The target is a bacterial WLM domain-containing protein.

Target sequence: MDSYLLPMEIRDAEQYRMNLEAILQQHGDRPVHLLIVEDIHEWYETRSGGPRGNPPAMAIVDRESGSWGILLRRRIDADWVQSILSRIEFGGFWKTRQVLNTTEKFLEHLVLHELAHLQNDWGQERENNCDAWAFEKMGADAI

Starting minibinder: MIESYPRYSDEKYNFFFQQVRIIADSPGLSREERIEALRELYAEFEDVLPPGDEEHFERFLEHV

A model of the two together, with the target as the first chain:
């Protein structure tokens, strides 16, 4: 293992908004609102029963309009990035760190994972399917 | 009303995967030592992991 890579972190996801919106438009069956926020738990607290904790991304549906959204934290610290990479590897994607080796690639996979929830109506029991779907859309060979 | 897809975001879950990474990438442990440490970690956190993860864990160990 090449150990030159330092723990990755996202300091400002807004810098990637245009690329992420393009990816969502390319692969989404319908428009998806990308909502970059400081704190997903706080955003959700007054609107519904929010998630436990403060995840880095979350797929949402506005029940009244039927609109799709993806919440994305503007900042994602290194601990969260490491946890997500480890979870993906644990699910069987052994080359995750080789493919998701830049902030851009990491964020692309992250939002495509959430899009997979929306596109396929997949719940938490399908997290590995969401990861495989995201890798496929990125053109990566997931092993 | 805003609905979401459920997420597993427990701090213990997050900590577990941080520790998996640290152990799996440890340059100072043999493969057998890494496997033993990962098995001890898994046993400690089994009650906070999603159902059905044992198969994924065993396959992960094959690649450590």
């Amino acid at each position: 293992m090449d150990s030159y890579l330092l723990p990755m972190e996202i300091r400002d996801a807004e810098q990637y908004r245009m690329n992420l919106e393009a990816i969502l438009q390319q692969h989404g069956d319908r428009p998806v609102h990308l909502l970059i926020v400081e704190d997903i738990h706080e955003w959700y607290e007054t609107r519904s029963g929010g998630p436990r904790g403060n995840p880095p991304a979350m797929a949402i549906v506005d029940r009244e309009s039927g609109s799709w959204g993806i919440l994305l934290r503007r900042r994602i610290d290194a601990d969260w990035v490491q946890s997500i990479l480890s979870r993906i590897e644990f699910g069987g994607f052994w080359k995750t760190r080789q493919v998701l080796n830049t902030t851009e690639k990491f964020l692309e996979h992250l939002v495509l994972h959430e899009l997979a929830h929306l596109q396929n109506d997949w719940g938490q029991e399908r997290e590995n399917n969401c990861d495989a779907w995201a890798f496929e859309k990125m053109g990566a060979d997931a092993i | 009303m805003i609905e979401s897809y459920p997420r597993y975001s427990d701090e213990k879950y997050n900590f577990f995967f941080q520790q998996v990474r640290i152990i799996a990438d440890s340059p100072g442990l043999s493969r057998e030592e890494r496997i033993e440490a990962l098995r001890e970690l898994y046993a400690e956190f089994e009650d906070v992991l999603p159902p059905g993860d044992e198969e994924h864990f065993e396959r992960f160990l094959e690649h450590v």

Nothing here is measured: every structure and every effect on binding is a model's prediction.

## Variant 1

We begin with three binder mutations: Y to I at position 5, Y to Q at 13 and D to R at 25. Together they are predicted to be harmless, though no help. Neither design docks convincingly, so we have no contacts to compare, and the starting sequence remains our template.

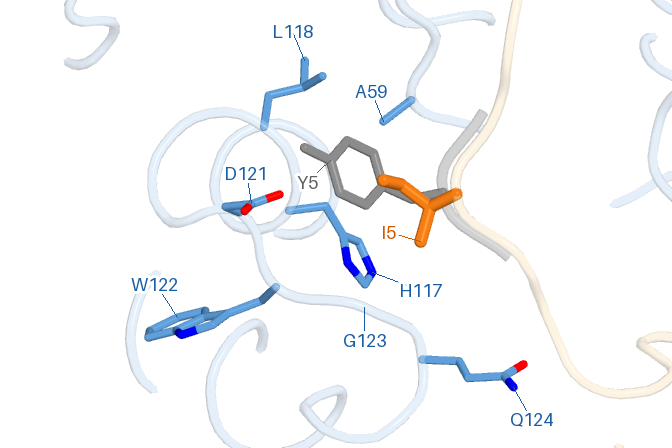
Y to I at position 5 near target H117 and D121, with the old side chain gray, the new one orange and target residues blue. Throughout, dashed lines are the polar contacts of just the one model drawn; the text counts only contacts that most of the models share.

## Variant 2

Changing I to E at position 2 and F to V at 60 gives a predicted loss. Both remove hydrophobic bulk, but without a reliable pose that explanation is only a guess. We keep neither.

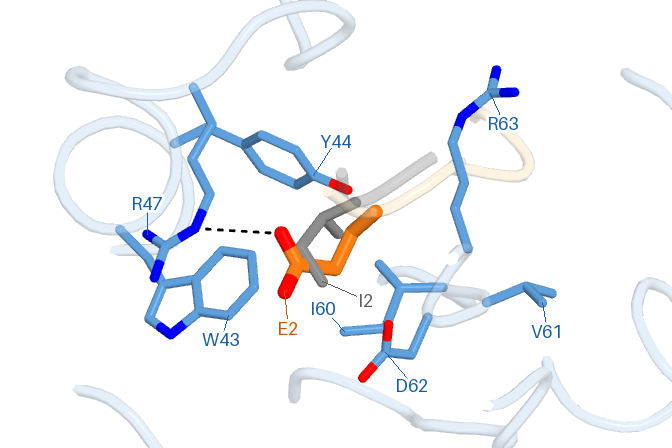
I to E at position 2, beside target W43 and Y44.

## Variant 3

With F to L at position 57 and H to R at 63, the design outperforms the template in silico and replaces it. A credible pose now appears, with L57 against target F90 and R63 against target W94. Either of these third-helix mutations could be responsible.

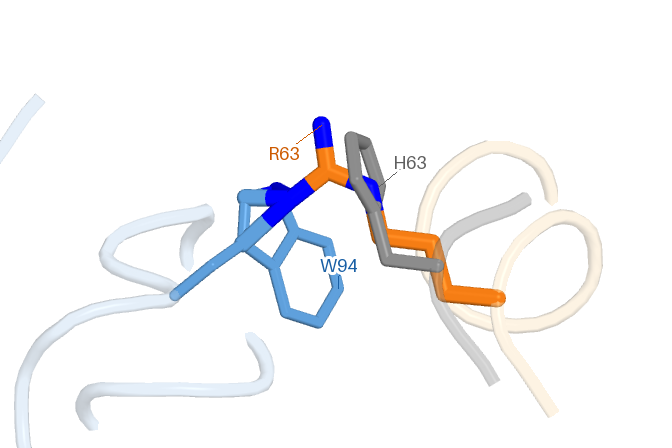
H to R at position 63, with target W94.

## Variant 4

A single mutation, D to Y at position 53, brings a predicted gain, and we keep it. Both side chains touch target F90, but an aromatic ring probably suits that nonpolar neighbour better than a carboxylate does. Binder V20 now reaches F90 too.

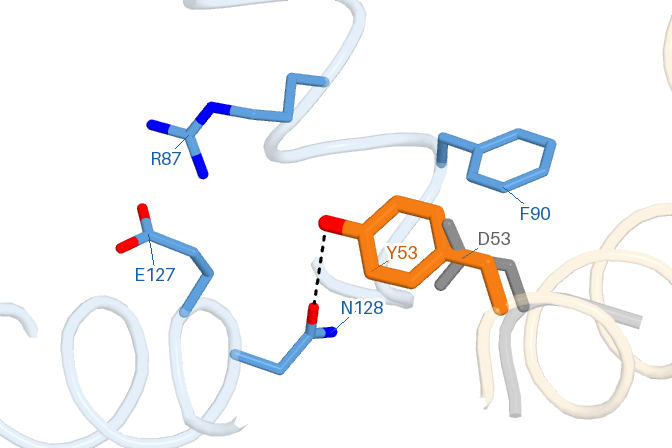
D to Y at position 53, near target R87 and F90.

## Variant 5

Next come Y to E at position 5, Y to H at 8 and N to D at 14. The predicted loss is large, and we discard them. In the template, Y5 hydrogen-bonds to target D121, Y8 to target Q124 and N14 to target S83; the variant has no dependable pose. Putting an acid near D121 may be part of the trouble.

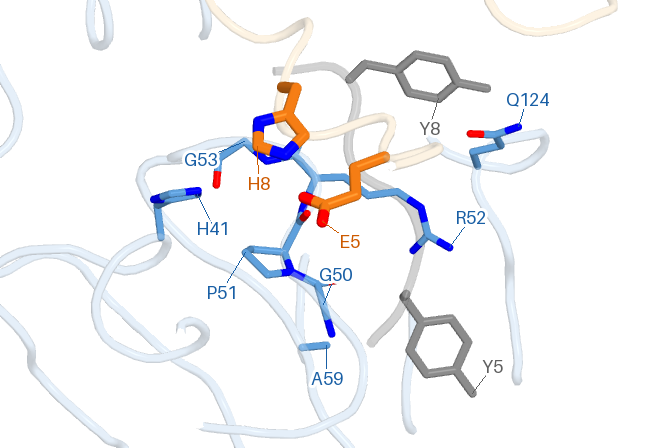
Y to E at position 5 and Y to H at 8, overlaid on the earlier pose near target R52, A59 and Q124.

## Variant 6

When we change E to L at position 3 and R to K at 7, the modelled interaction gets much weaker, so the template stays. The binder no longer settles into place. Leucine cannot reproduce E3's salt bridge to target R63, a plausible cause, although the lysine is not tested separately.

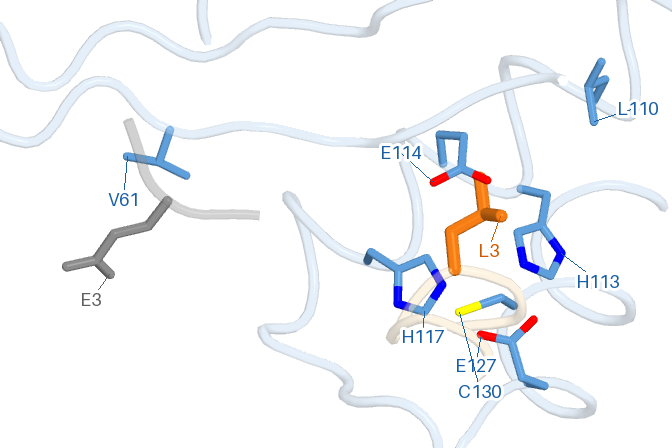
E to L at position 3, overlaid on the earlier pose with target V61, H113 and H117.

## Variant 7

The pairing of Y to W at position 8 with F to V at 16 is predicted to be very harmful, and is dropped. Docking again becomes uncertain. Tryptophan may disrupt Y8's hydrogen bond to target Q124, while valine may be too short to replace F16 against target F90.

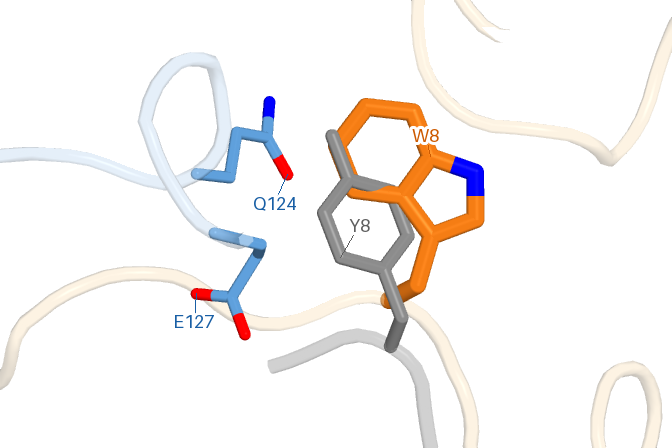
Y to W at position 8, beside target Q124 and E127.

## Variant 8

Now take P to G at position 6 and Q to N at 18. The modelled interaction gets stronger, and both carry forward. Where proline rests on target G123 and Q124, glycine's backbone instead hydrogen-bonds to target R52, perhaps because the loop is freer. N18 sits against target S83, whereas glutamine only grazes target D79.

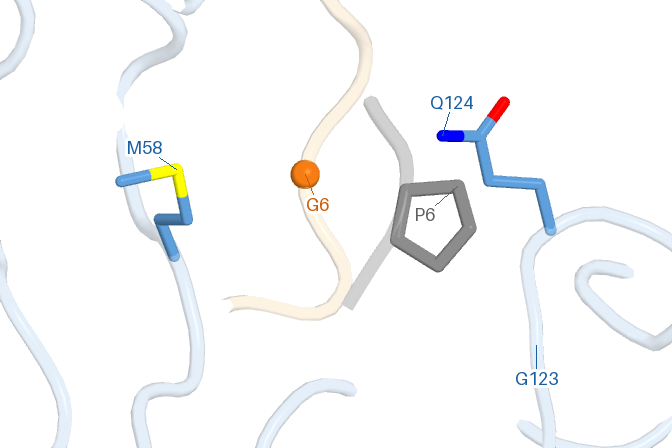
P to G at position 6, near target M58, G123 and Q124.

## Variant 9

Together, S to N at position 4, S to F at 9 and H to D at 56 are predicted to be helpful, giving a new template. N4 trades serine's hydrogen bond with target R52 for one to the target backbone at G49. S9 hardly reaches target G53, but F9 bonds to it backbone to backbone and lies against target P55 and Q124. D56 keeps histidine's contact with target F90 and adds a hydrogen bond to target N128. We cannot divide the credit.

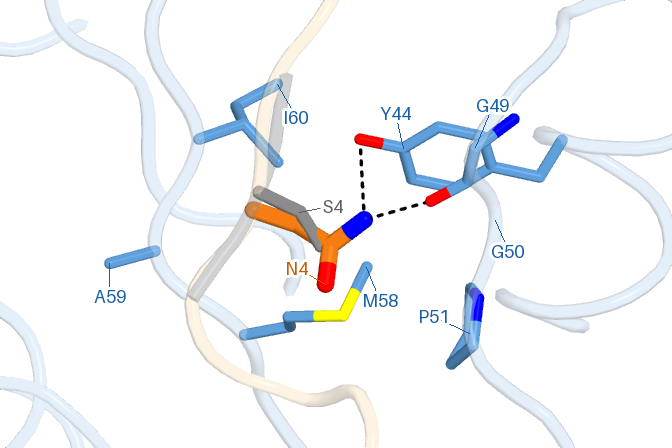
S to N at position 4, with target Y44, G49 and M58.

## Variant 10

On its own, D to E at position 10 underperforms in silico, so aspartate stays. D10 rests against target R52, while glutamate merely brushes target W80. The charge is unchanged, which suggests that side-chain length matters in this loop.

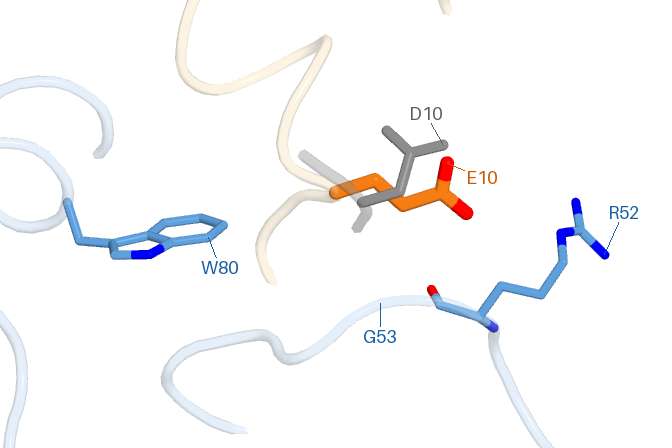
D to E at position 10, near target R52 and W80.

## Variant 11

Here we change R to Y at position 7 and Y to F at 53, and a large predicted loss rules the pair out. R7's backbone hydrogen bonds to target R52 and Q124 disappear, while F53 still meets target F90. A shifted loop could explain this, though the missing hydroxyl at 53 may also matter.

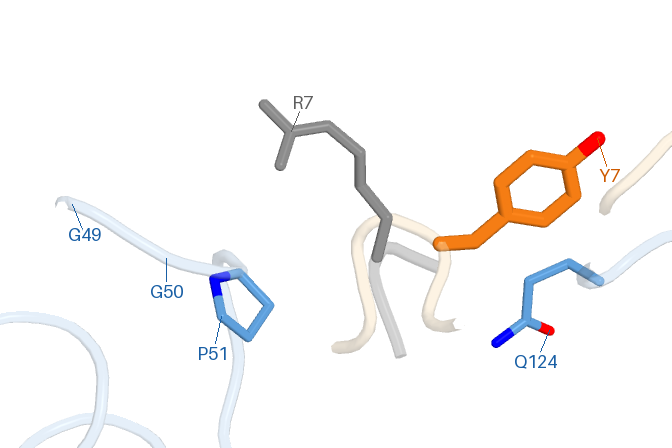
R to Y at position 7, beside target P51 and Q124.

## Variant 12

Combining Y to Q at position 13, G to A at 28 and G to E at 52 yields a predicted gain, and all three join the template. Position 13 gives up its contact with target R87, position 28 has no lasting contact either way, and E52 newly touches target E125. Two neighbouring acids hardly explain a gain. The effect may be indirect, since binder Y5 now also lies against target V61, L118 and D121.

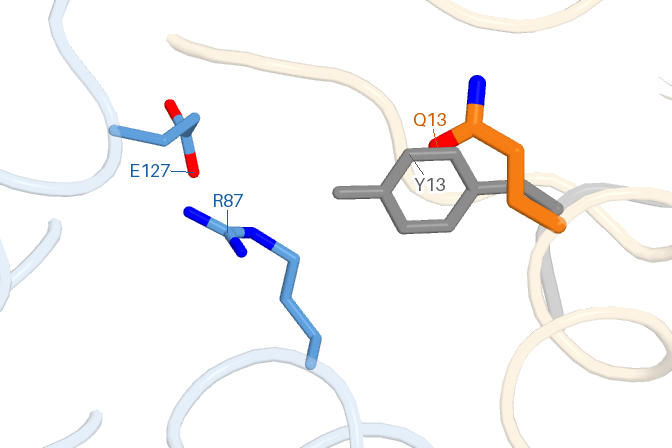
Y to Q at position 13, with target R87 and E127.

## Variant 13

With N to T at position 14, V to L at 20 and R to L at 63, the modelled interaction gets weaker, and we keep the template. T14 touches target S83 but lacks asparagine's hydrogen bonds to it and to target D79. L63 scarcely reaches target W94. L20's closer contact with target F90 apparently fails to compensate.

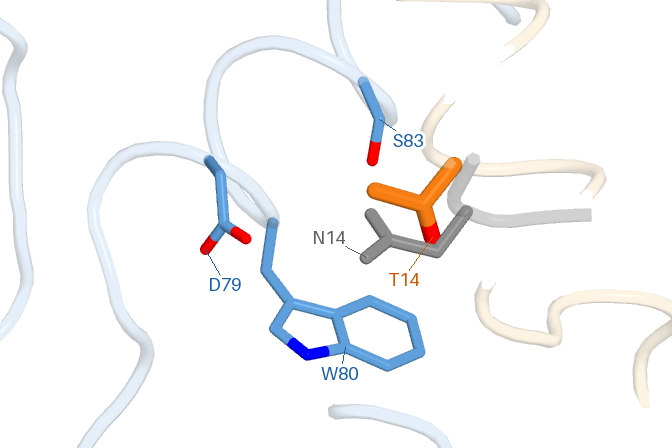
N to T at position 14, near target D79, W80 and S83.

## Variant 14

This variant carries E to D at position 11, D to Y at 56 and R to L at 63. It underperforms badly in silico and is set aside. The shorter D11 nearly loses target W80, while L63 keeps contact with target W94. Y56 still touches target F90 but forfeits aspartate's salt bridge to target R87 and hydrogen bond to target N128. Binder Y53 loses R87 as well, so damage to this polar network is a likely contributor.

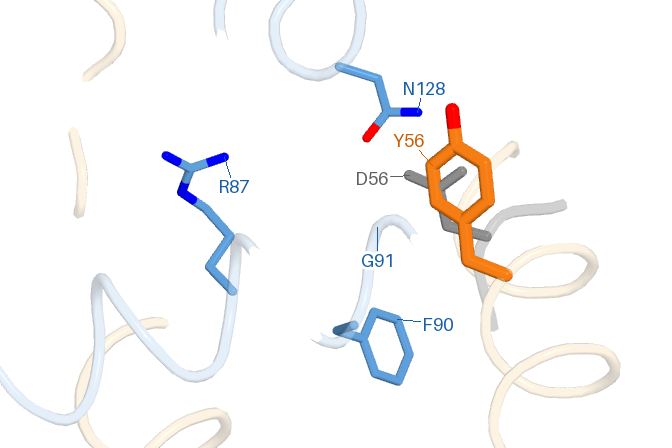
D to Y at position 56, among target R87, F90 and N128.

## Variant 15

Mutating N to A at position 18 and E to K at 52 is predicted to be strongly harmful, so neither stays. Alanine loses N18's hydrogen bond to the target backbone at D79 and most of its contact with target S83. K52 remains against target E125, but even that seemingly attractive charge pairing does not rescue the variant.

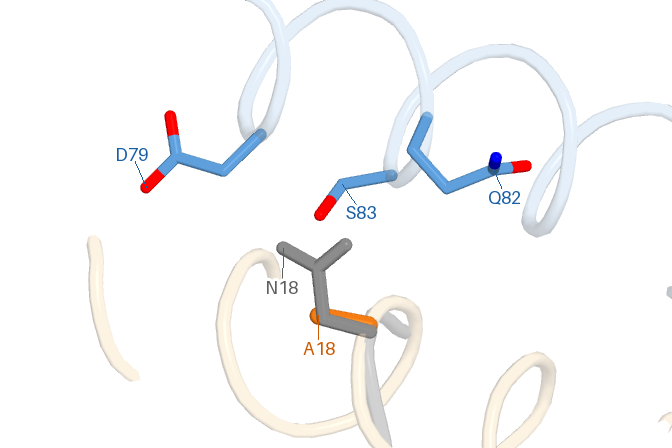
N to A at position 18, beside target D79, Q82 and S83.

## Variant 16

Now consider R to G at position 7 and E to K at 46. The design performs about the same in silico, leaving the template unchanged. By this stage R7 only skims the target near H117 and Q124, as does glycine, and position 46 makes no stable contact. There seems to be little to lose at either site.

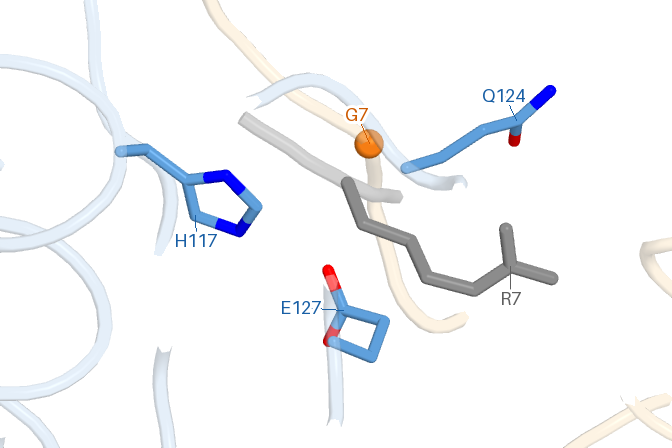
R to G at position 7, near target H117, Q124 and E127.

## Variant 17

The set of I to L at position 2, N to K at 4 and R to M at 21 is predicted to be harmless, but is not adopted. L2 still lies against target W43 and Y44, and K4 against target Y44 and M58. M21 gives up a hydrogen bond to target Q82, but removes a positive charge beside target R97 and reaches target L85 and S86. These effects may cancel.

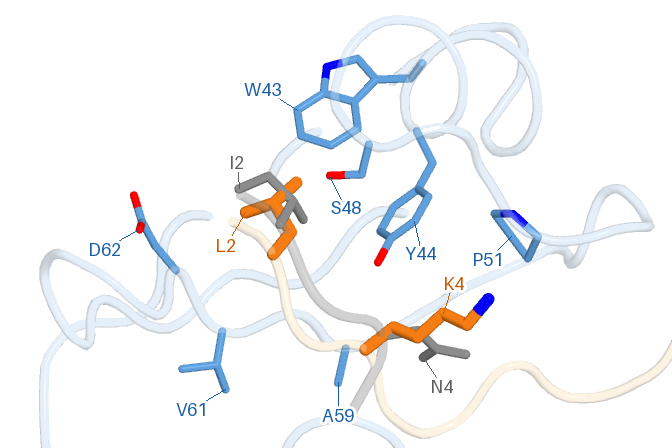
I to L at position 2 and N to K at 4, with target W43, Y44 and P51.

## Variant 18

Changing N to K at position 14 and L to Y at 57 produces a predicted loss, and the template stands. Y57 meets target F90 as leucine does. K14 stays against target W80 but loses the hydrogen bonds to target D79 and S83. As with threonine, that points to a role for asparagine, though no variant isolates it.

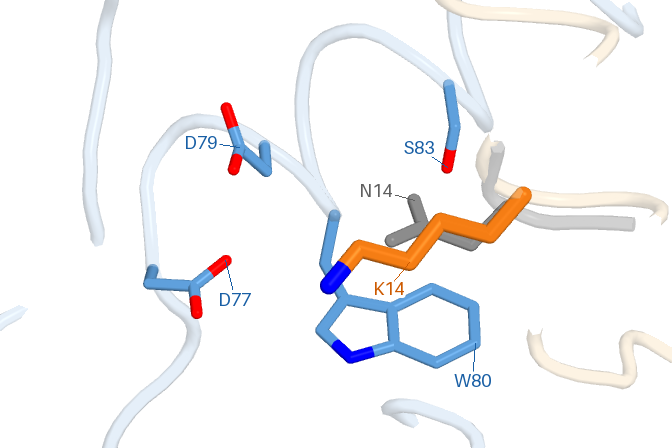
N to K at position 14, near target D79, W80 and S83.

## What this target wants

The best design is variant 12, which far outperforms the start in silico and has a confidently predicted interface. It also inherits the mutations of variants 3, 4, 8 and 9.

Final sequence: MIENYGRYFDEKQNFFFNQVRIIADSPALSREERIEALRELYAEFEDVLPPEYEEDLERFLERV

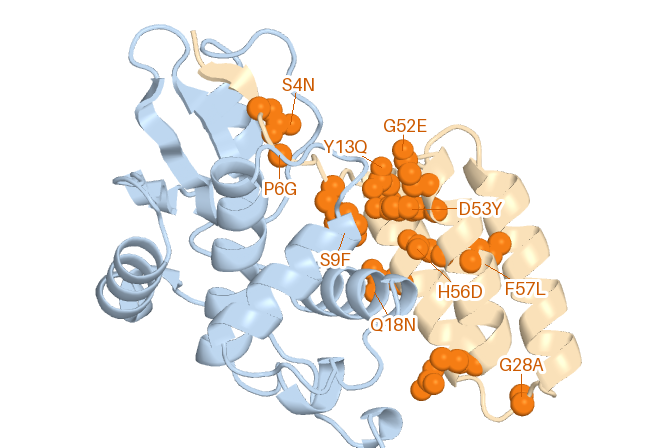
The final complex, with the target pale blue, the binder pale orange and side chains that differ from the start as orange spheres.

The predictions favor a binder whose first residues pair with the target backbone at A59, V61 and R63. Along that stretch, they suggest a hydrophobic residue at binder position 2 for target W43 and Y44, an acid at 3 for target R63, and tyrosine at 5 for target H117, L118 and D121.

Along the target helix from D79 to F90, the favored design provides aromatic packing through binder F9 and F17, and hydrogen bonds through the short amides N14 and N18. Binder Y53, L57 and F60 gather around target F90, while binder Y53 and D56 hold target R87.

The cleanest evidence, from single mutations, favors tyrosine over aspartate at binder position 53 and aspartate over glutamate at 10. More tentatively, the combined mutations warn against putting an acid at 5, replacing the tyrosine at 8, or removing the acids at 3 and 56 or the amides at 14 and 18.